Substitutions in a minibinder against Regulator of RpoS

The starting design was a 71-residue minibinder modelled with its first strand and first helix against a largely helical face of Regulator of RpoS from a Flavobacteriales bacterium, possibly a single domain of that protein. All structures and outcomes here came from computation, and no affinity was measured.

Target sequence: MSTELAIQHILLVDDEEDCNFVTRMVLKRSGYAGRITCFTSASAALEHLRSGEDRPDLMFVDINMPGMTGFDLLAACESDGILPNDHTSVVMFSSSNRPCDMDQARRFRSVVGYVEKALTTEAFEQVVSGHKTRRSPEKPACA

Starting binder sequence: QKLRPLRLTYTVKEKDAKEIVDEYVDLFGEDPFVFFKSPEVEPVPDPYEPRAKITFGIEAPEVNGVLLIHQ

A model of the two together, with the target as the first chain:
Amino acid sequence: MSTELAIQHILLVDDEEDCNFVTRMVLKRSGYAGRITCFTSASAALEHLRSGEDRPDLMFVDINMPGMTGFDLLAACESDGILPNDHTSVVMFSSSNRPCDMDQARRFRSVVGYVEKALTTEAFEQVVSGHKTRRSPEKPACA
Amino acid sequence: QKLRPLRLTYTVKEKDAKEIVDEYVDLFGEDPFVFFKSPEVEPVPDPYEPRAKITFGIEAPEVNGVLLIHQ
């Protein structure tokens, strides 16, 4: 099918390092072979994104982080003009089942999904499938 | 190499808990260097839907601050 897979860089933002480790295992076991960058704070992730050197294809962003929350991160990215962009999709990645958190996530145009922890291979495949569908019409016309 | 303990606690929909446990046991149970402890599952109160708390105990090798994943 798609030989490039549209996704070559995934950014994980979660204050629990062990969750980042296990999420990486799930991604690798799902067949993802691209780069994975992990941050344990929203402020570190924001500093990285502000550098302008890196535009991830997907961001998995936890909501409940100390200090700067996942929503604060997204709001700062919008204020700085980092998001939305034509490359990056955001998935909120949370233990929260509160309807207000889901509704708030939908207000950010870059957010394409809301996935409850723990990440499964099936959930990741669904995120990848949705991302490819949004980008597939732009595939080169040559064959 | 050191073994670093990981203690993972997830609160999930009760209807999803068995599938998640089964998948994570499969992820860790075939790794010869990851020492897995049986997951614990308990129901928890929730105002919106039945939920369960899953706790996994894992010990994984670490070198220079990097957890090793063997395939």
């Amino acid at each position: 099918m798609s030989t490039e897979l549209a996704i070559q860089h995934i950014l994980l933002v979660d204050d629990e390092e062990d969750c980042n480790f296990v999420t990486r295992m799930v991604l690798k076991r799902s067949g993802y072979a691209g780069r994975i960058t992990c941050f344990t704070s929203a402020s570190a992730a924001l500093e990285h994104l502000r550098s302008g050197e890196d535009r991830p294809d997907l961001m998995f962003v936890d909501i409940n982080m100390p200090g700067m929350t996942g929503f604060d991160l997204l709001a700062a990215c919008e204020s700085d003009g980092i998001l939305p962009n034509d490359h990056t999709s955001v998935v909120m990645f949370s233990s929260s089942n509160r309807p207000c958190d889901m509704d708030q996530a939908r207000r950010f145009r870059s957010v394409v999904g809301y996935v409850e922890k723990a990440l499964t291979t099936e959930a990741f495949e669904q995120v990848v499938s949705g991302h490819k569908t949004r980008r597939s019409p732009e595939k080169p016309a040559c064959a | 190499q050191k073994l670093r303990p990981l203690r993972l606690t997830y609160t999930v929909k009760e209807k999803d808990a068995k599938e998640i446990v089964d998948e994570y046991v499969d992820l860790f149970g075939e790794d010869p260097f990851v020492f897995f402890k049986s997951p614990e599952v308990e129901p928890v109160p929730d105002p919106y839907e039945p939920r369960a708390k899953i706790t996994f105990g894992i010990e994984a090798p670490e070198v220079n601050g990097v957890l090793l994943i063997h395939q």

On the binder's first strand, R4 formed salt bridges with target E17 and D18, while L6, L8 and Y10 lay against target D18, F21, V22, K117 and A118. The binder's first helix covered target V22, M25, V26, R29 and residues 118 to 121, and a binder loop reached target N97 to P99. Each trial altered the current lead, initially this design.

In trial 1, after D46I/Y48F, the binder was predicted to bind more loosely. Both positions lie in a binder loop, where D46 had hydrogen-bonded to target N97 and Y48 had rested on target N97, R98 and P99. Neither replacement kept a steady contact, suggesting that the loop's polar groups had helped position it.

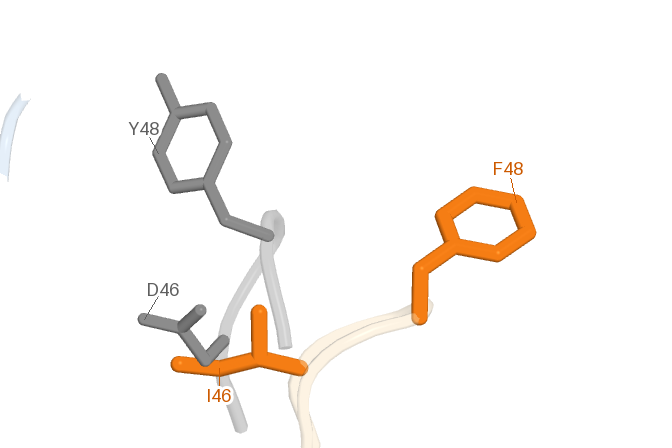
Y48F and D46I, with the old binder overlaid on the new pose, old side chains gray and new ones orange; target residues, blue in these close-ups, are too distant to appear. In every panel, a dashed line is a polar contact in that particular model; the discussion ignores those that don't recur across predictions.

In trial 2, Y10H was predicted to make the complex form far less readily. Y10, on the first strand, had lain against target K117 and A118, and the variant could not be placed reliably. The smaller, more polar histidine probably could not replace tyrosine's broad packing surface.

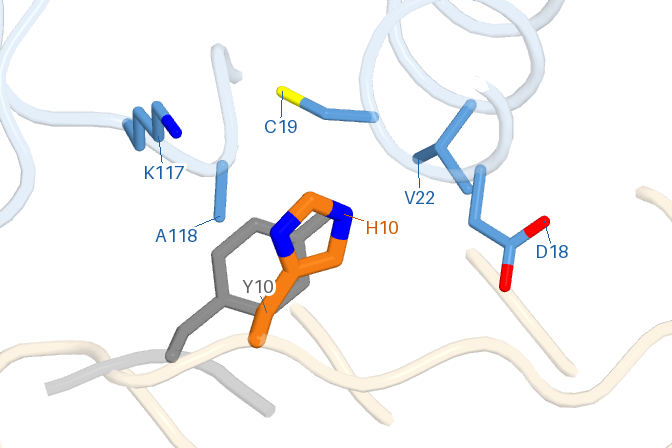
Y10H beside target C19, V22, K117 and A118.

In trial 3, the modelled interface after Y10D/I20N was much less stable. No dependable binding mode emerged. Aspartate removed the ring that met target K117 and A118, while asparagine replaced a helix residue that had only grazed target A118 and T120. The loss of Y10 may have sufficed, though the effects were not separated.

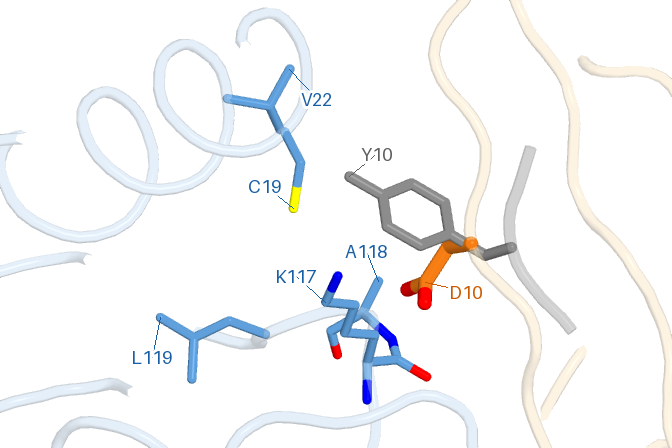
Y10D overlaid on the earlier pose, near target V22, K117, A118 and L119.

In trial 4, I20M/F28H was predicted to fall far below the current lead. Binder I20 had been marginal to the interface, but F28, on the same helix, had covered target V22 and M25. The variant's placement was uncertain. Histidine may suit that hydrophobic patch poorly, although I20M could also have contributed.

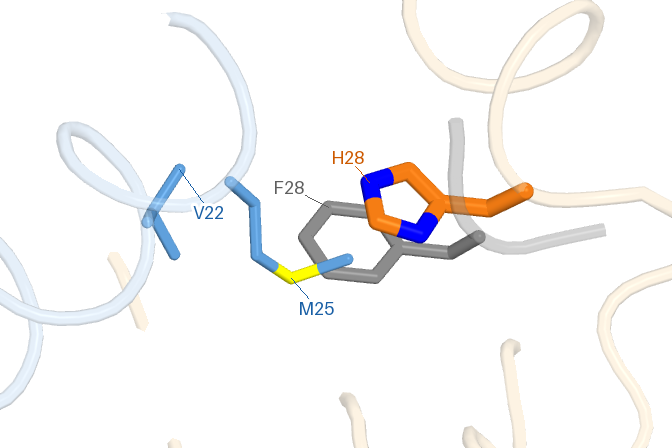
F28H overlaid on the earlier pose, near target V22 and M25.

In trial 5, after Y10H/L27F, the binder was expected to bind far more loosely. Again no reliable pose appeared. Binder L27 had contacted target R29 from the first helix, but enlarging it did not make up for Y10H, which had been damaging alone.

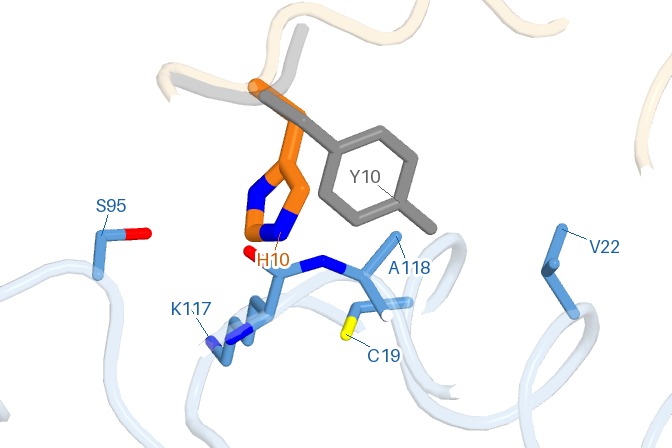
Y10H overlaid on the earlier pose, near target V22, K117 and A118.

In trial 6, with L27F/G29R, the complex was expected to form more readily. F27 lost leucine's backbone hydrogen bond to target R29 but spread across target M25, V26 and R29, and binder E30 gained a salt bridge to target R29. Binder position 29 made no steady contact before or after, although arginine generally supports a helix better than glycine. Either substitution could have helped, and the pair entered the current lead.

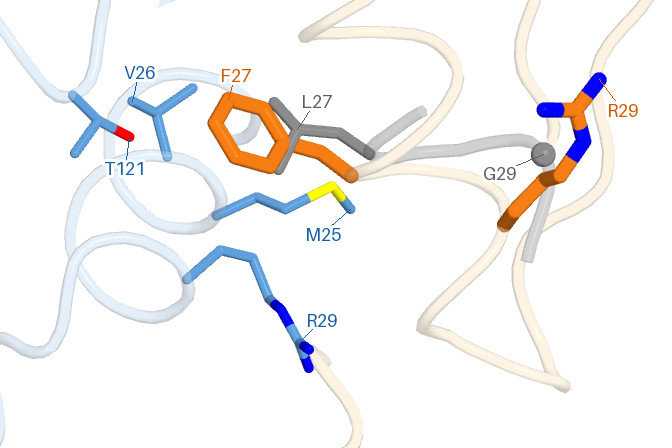
L27F and G29R with target M25, V26, R29 and T121.

In trial 7, the predicted interface after E23L/A60P was much less stable. Binder E23, on the first helix, had hydrogen-bonded to target T121, and binder A60, on the fourth strand, had touched target F21. The variant found no convincing pose. Leucine cannot form side-chain hydrogen bonds and proline can disrupt a strand, so either might have been responsible.

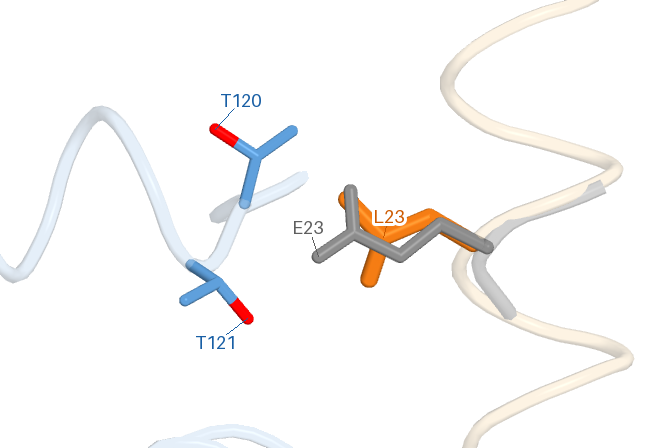
E23L overlaid on the earlier pose, near target T120 and T121.

In trial 8, F27L/I69M was predicted to outperform the current lead. The restored L27 kept contact with target M25, V26 and R29, so a ring was not needed there. In the binder's terminal loop, M69 met target F21, R24 and M25 as isoleucine had, but lost target K28. Binder D31 also reached target M25. Flexible methionine may have fitted this surface better, though it was not tested alone. Both substitutions were carried forward.

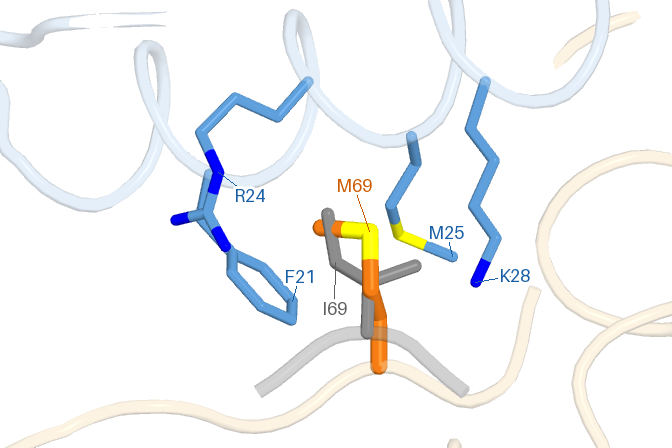
I69M against target F21, R24, M25 and K28.

In trial 9, after L68V, the binder was predicted to bind about as before. Both side chains merely brushed target F21 from the terminal loop, consistent with a peripheral position. The substitution was not kept.

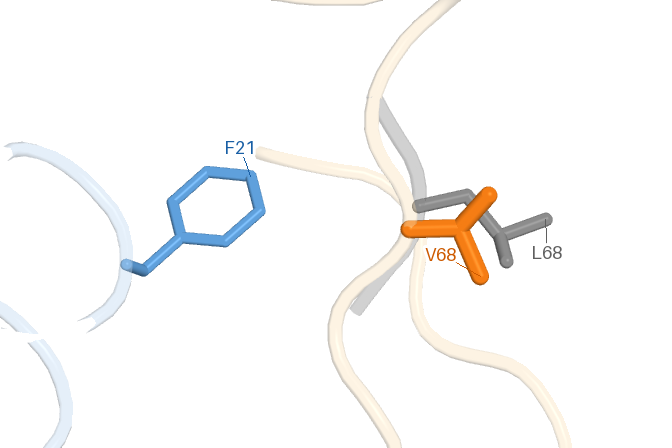
L68V near target F21.

In trial 10, R4G/L8Q was predicted to make the complex form far less readily. Glycine removed the first strand's salt bridges to target E17 and D18, and glutamine put a polar group where leucine had met target D18, C19 and V22. No trustworthy pose remained, and either loss could have mattered.

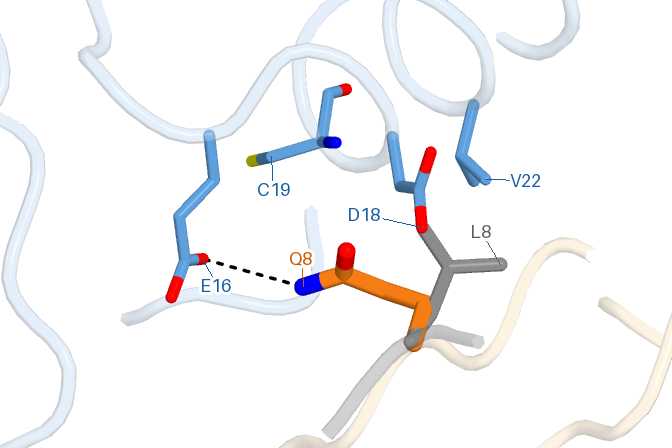
L8Q near target E16, D18, C19 and V22.

In trial 11, the computed interface after L6S/L8Y was much less stable. Serine gave up binder L6's contacts with target D18 and F21. Tyrosine kept target D18 and V22 but lost C19, and the binder's R4 salt bridge to target E17 and R7 backbone bond to target D18 disappeared. Shrinking one side chain while enlarging the other probably unseated the strand.

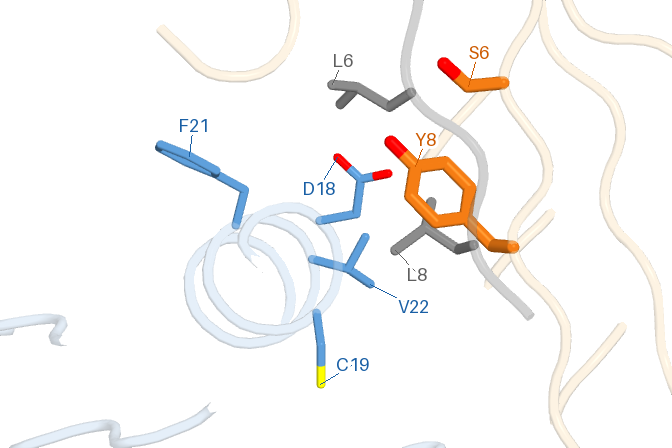
L6S and L8Y with target D18, C19, F21 and V22.

In trial 12, E49Q was predicted to roughly match the current lead. The binder's loop glutamate had hydrogen-bonded to target N97, whereas glutamine hardly reached it. That bond appeared to contribute little, and the current lead was unchanged.

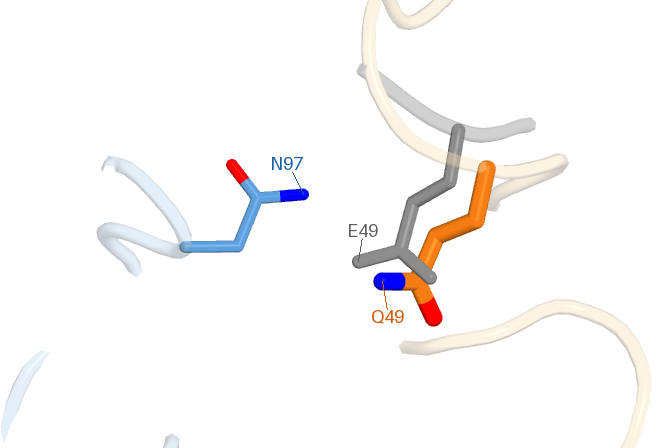
E49Q near target N97.

In trial 13, after L8V, the binder was predicted to bind more tightly. Valine retained leucine's contacts with target D18, C19 and V22, and binder V34 gained contact with target M25. A compact, beta-branched residue favors strand structure and may have let the binder settle closer. V8 joined the current lead.

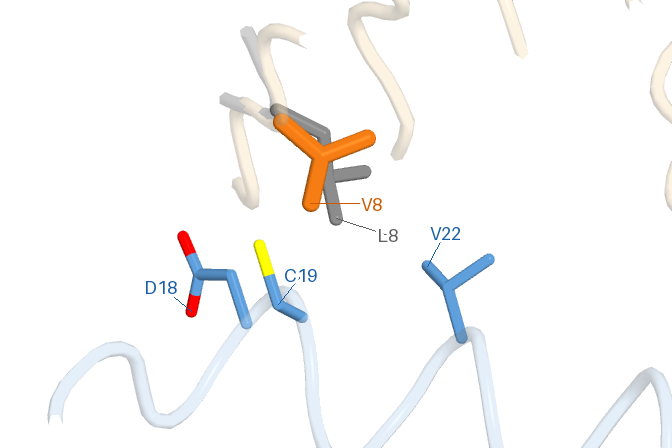
L8V against target D18, C19 and V22.

In trial 14, with V8Y/E23H, the complex was expected to form far less readily. Binder Y8 hydrogen-bonded to target E16 but left target V22. Binder H23 kept the bonds to target T121 while losing a backbone bond to target R29. As in trial 11, tyrosine may have been too bulky for position 8, though it was never tested alone.

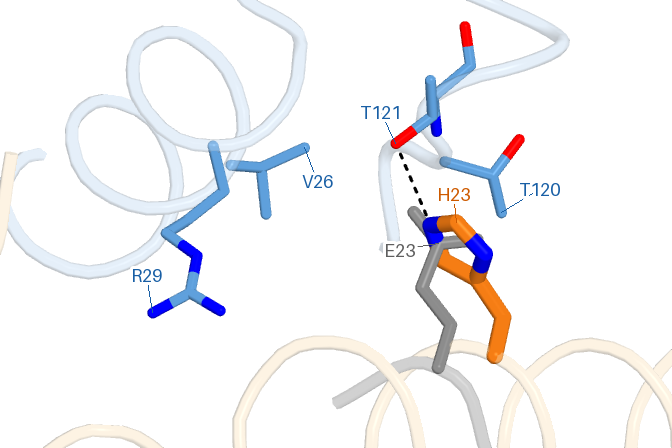
E23H with target V26, R29, T120 and T121.

In trial 15, the modelled interface after L6E/E23I was much less stable. The binder shifted, with E6 making no steady contact and I23 leaving target T120 and T121 for M25, V26 and R29. Binder R4 lost its salt bridge to target E17. Placing glutamate where leucine had met target D18 and F21 plausibly traded packing for charge repulsion.

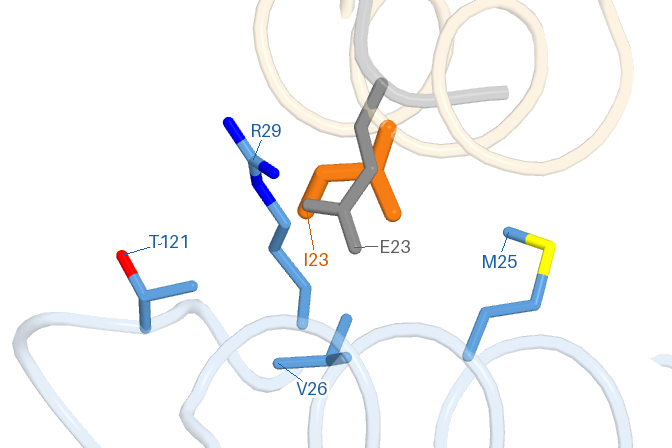
E23I near target M25, V26, R29 and T121, with the old binder overlaid on the new pose.

In trial 16, L6F/E23D was predicted to fall far short of the current lead. Binder F6 still met target D18 and F21, while the shorter D23 kept only its bond to the backbone of target T121. Binder L27 lost target M25, and binder F28 lost target V22. The helix appeared less well seated, but the cause could not be assigned to either substitution.

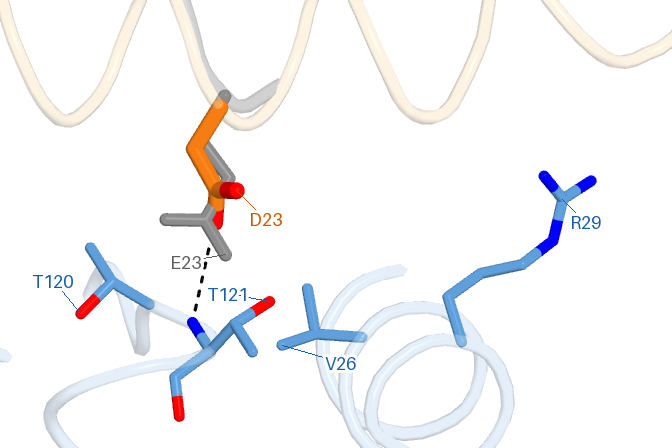
E23D with target V26, R29, T120 and T121.

In trial 17, after G57R/P61V, the binder was expected to bind more tightly. Neither fourth-strand position steadily touched the target before or after, and binder Y48 and E49 lost contacts with target N97, so the contacts did not explain the gain. Replacing glycine and proline may have steadied the strand. Both substitutions were kept.

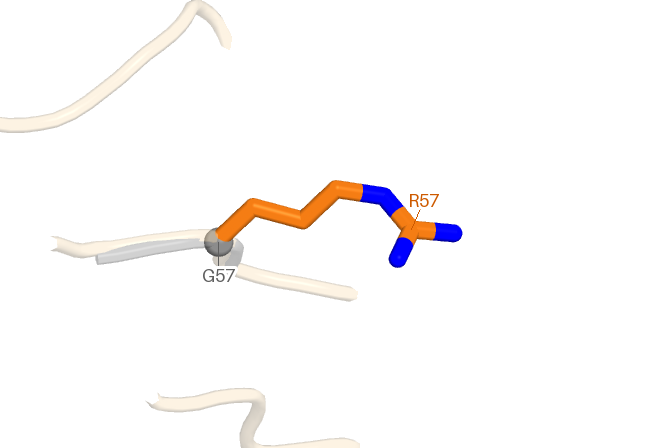
G57R, with no target residue close enough to be drawn.

In trial 18, with Y24H, the complex was expected to form about as readily. On the binder's first helix, histidine kept target V26 and A118 but lost tyrosine's contacts with target V22 and L119, including a hydrogen bond. The remaining packing apparently sufficed, and the current lead retained Y24.

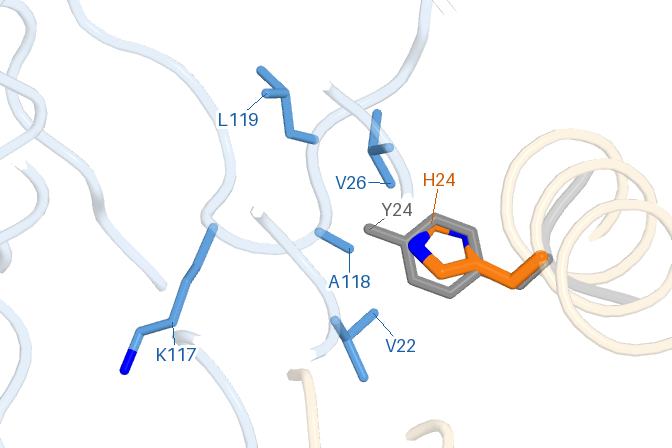
Y24H with target V22, V26, A118 and L119.

In trial 19, the predicted interface after E23A/D26Q was about as stable as before. Binder A23 lost all of glutamate's steady contacts, and position 26 on the same helix still only skimmed target R29. Binder D46 and Y48 regained contact with target N97, perhaps compensating. The bonds to target T121 thus seemed dispensable here, so their loss alone need not explain the earlier declines. The pair was not adopted.

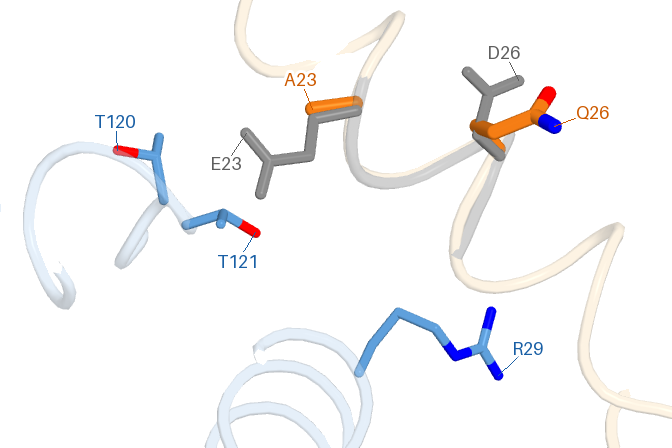
E23A and D26Q with target R29, T120 and T121.

The best design came from trial 17 and carried L8V/G29R/G57R/P61V/I69M. It had a confidently modelled interface and was predicted to bind far better than the starting design.

Final binder sequence: QKLRPLRVTYTVKEKDAKEIVDEYVDLFREDPFVFFKSPEVEPVPDPYEPRAKITFRIEAVEVNGVLLMHQ

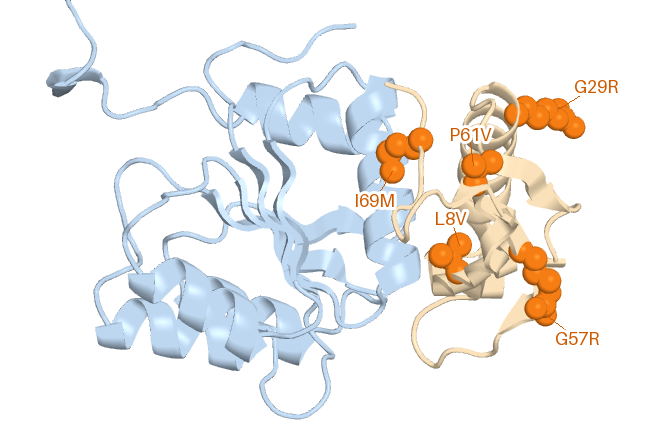
The final complex, with the target pale blue, the binder pale orange and side chains that differ from the start as orange spheres.

The predictions favored hydrophobic coverage of target F21, V22, M25 and V26, flanked by salt bridges from binder R4 to target E17 and binder E30 to target R29. The clearest preferences, from single substitutions, were for tyrosine over histidine at binder position 10, against target K117 and A118, and for compact valine at position 8, against target C19 and V22. Evidence from paired substitutions supported leucine at binder position 6, leucine or phenylalanine at 27, phenylalanine at 28 and methionine at 69. Binder positions 24, 49 and 68 tolerated the replacements tried, and position 23 accepted alanine alongside D26Q. Away from the interface, the predictions favored replacing glycine and proline in the binder's helix and fourth strand. They disfavored variants with polar or bulky residues at binder positions 6 and 8, histidine at 28, proline at 60, or more hydrophobic residues at both 46 and 48.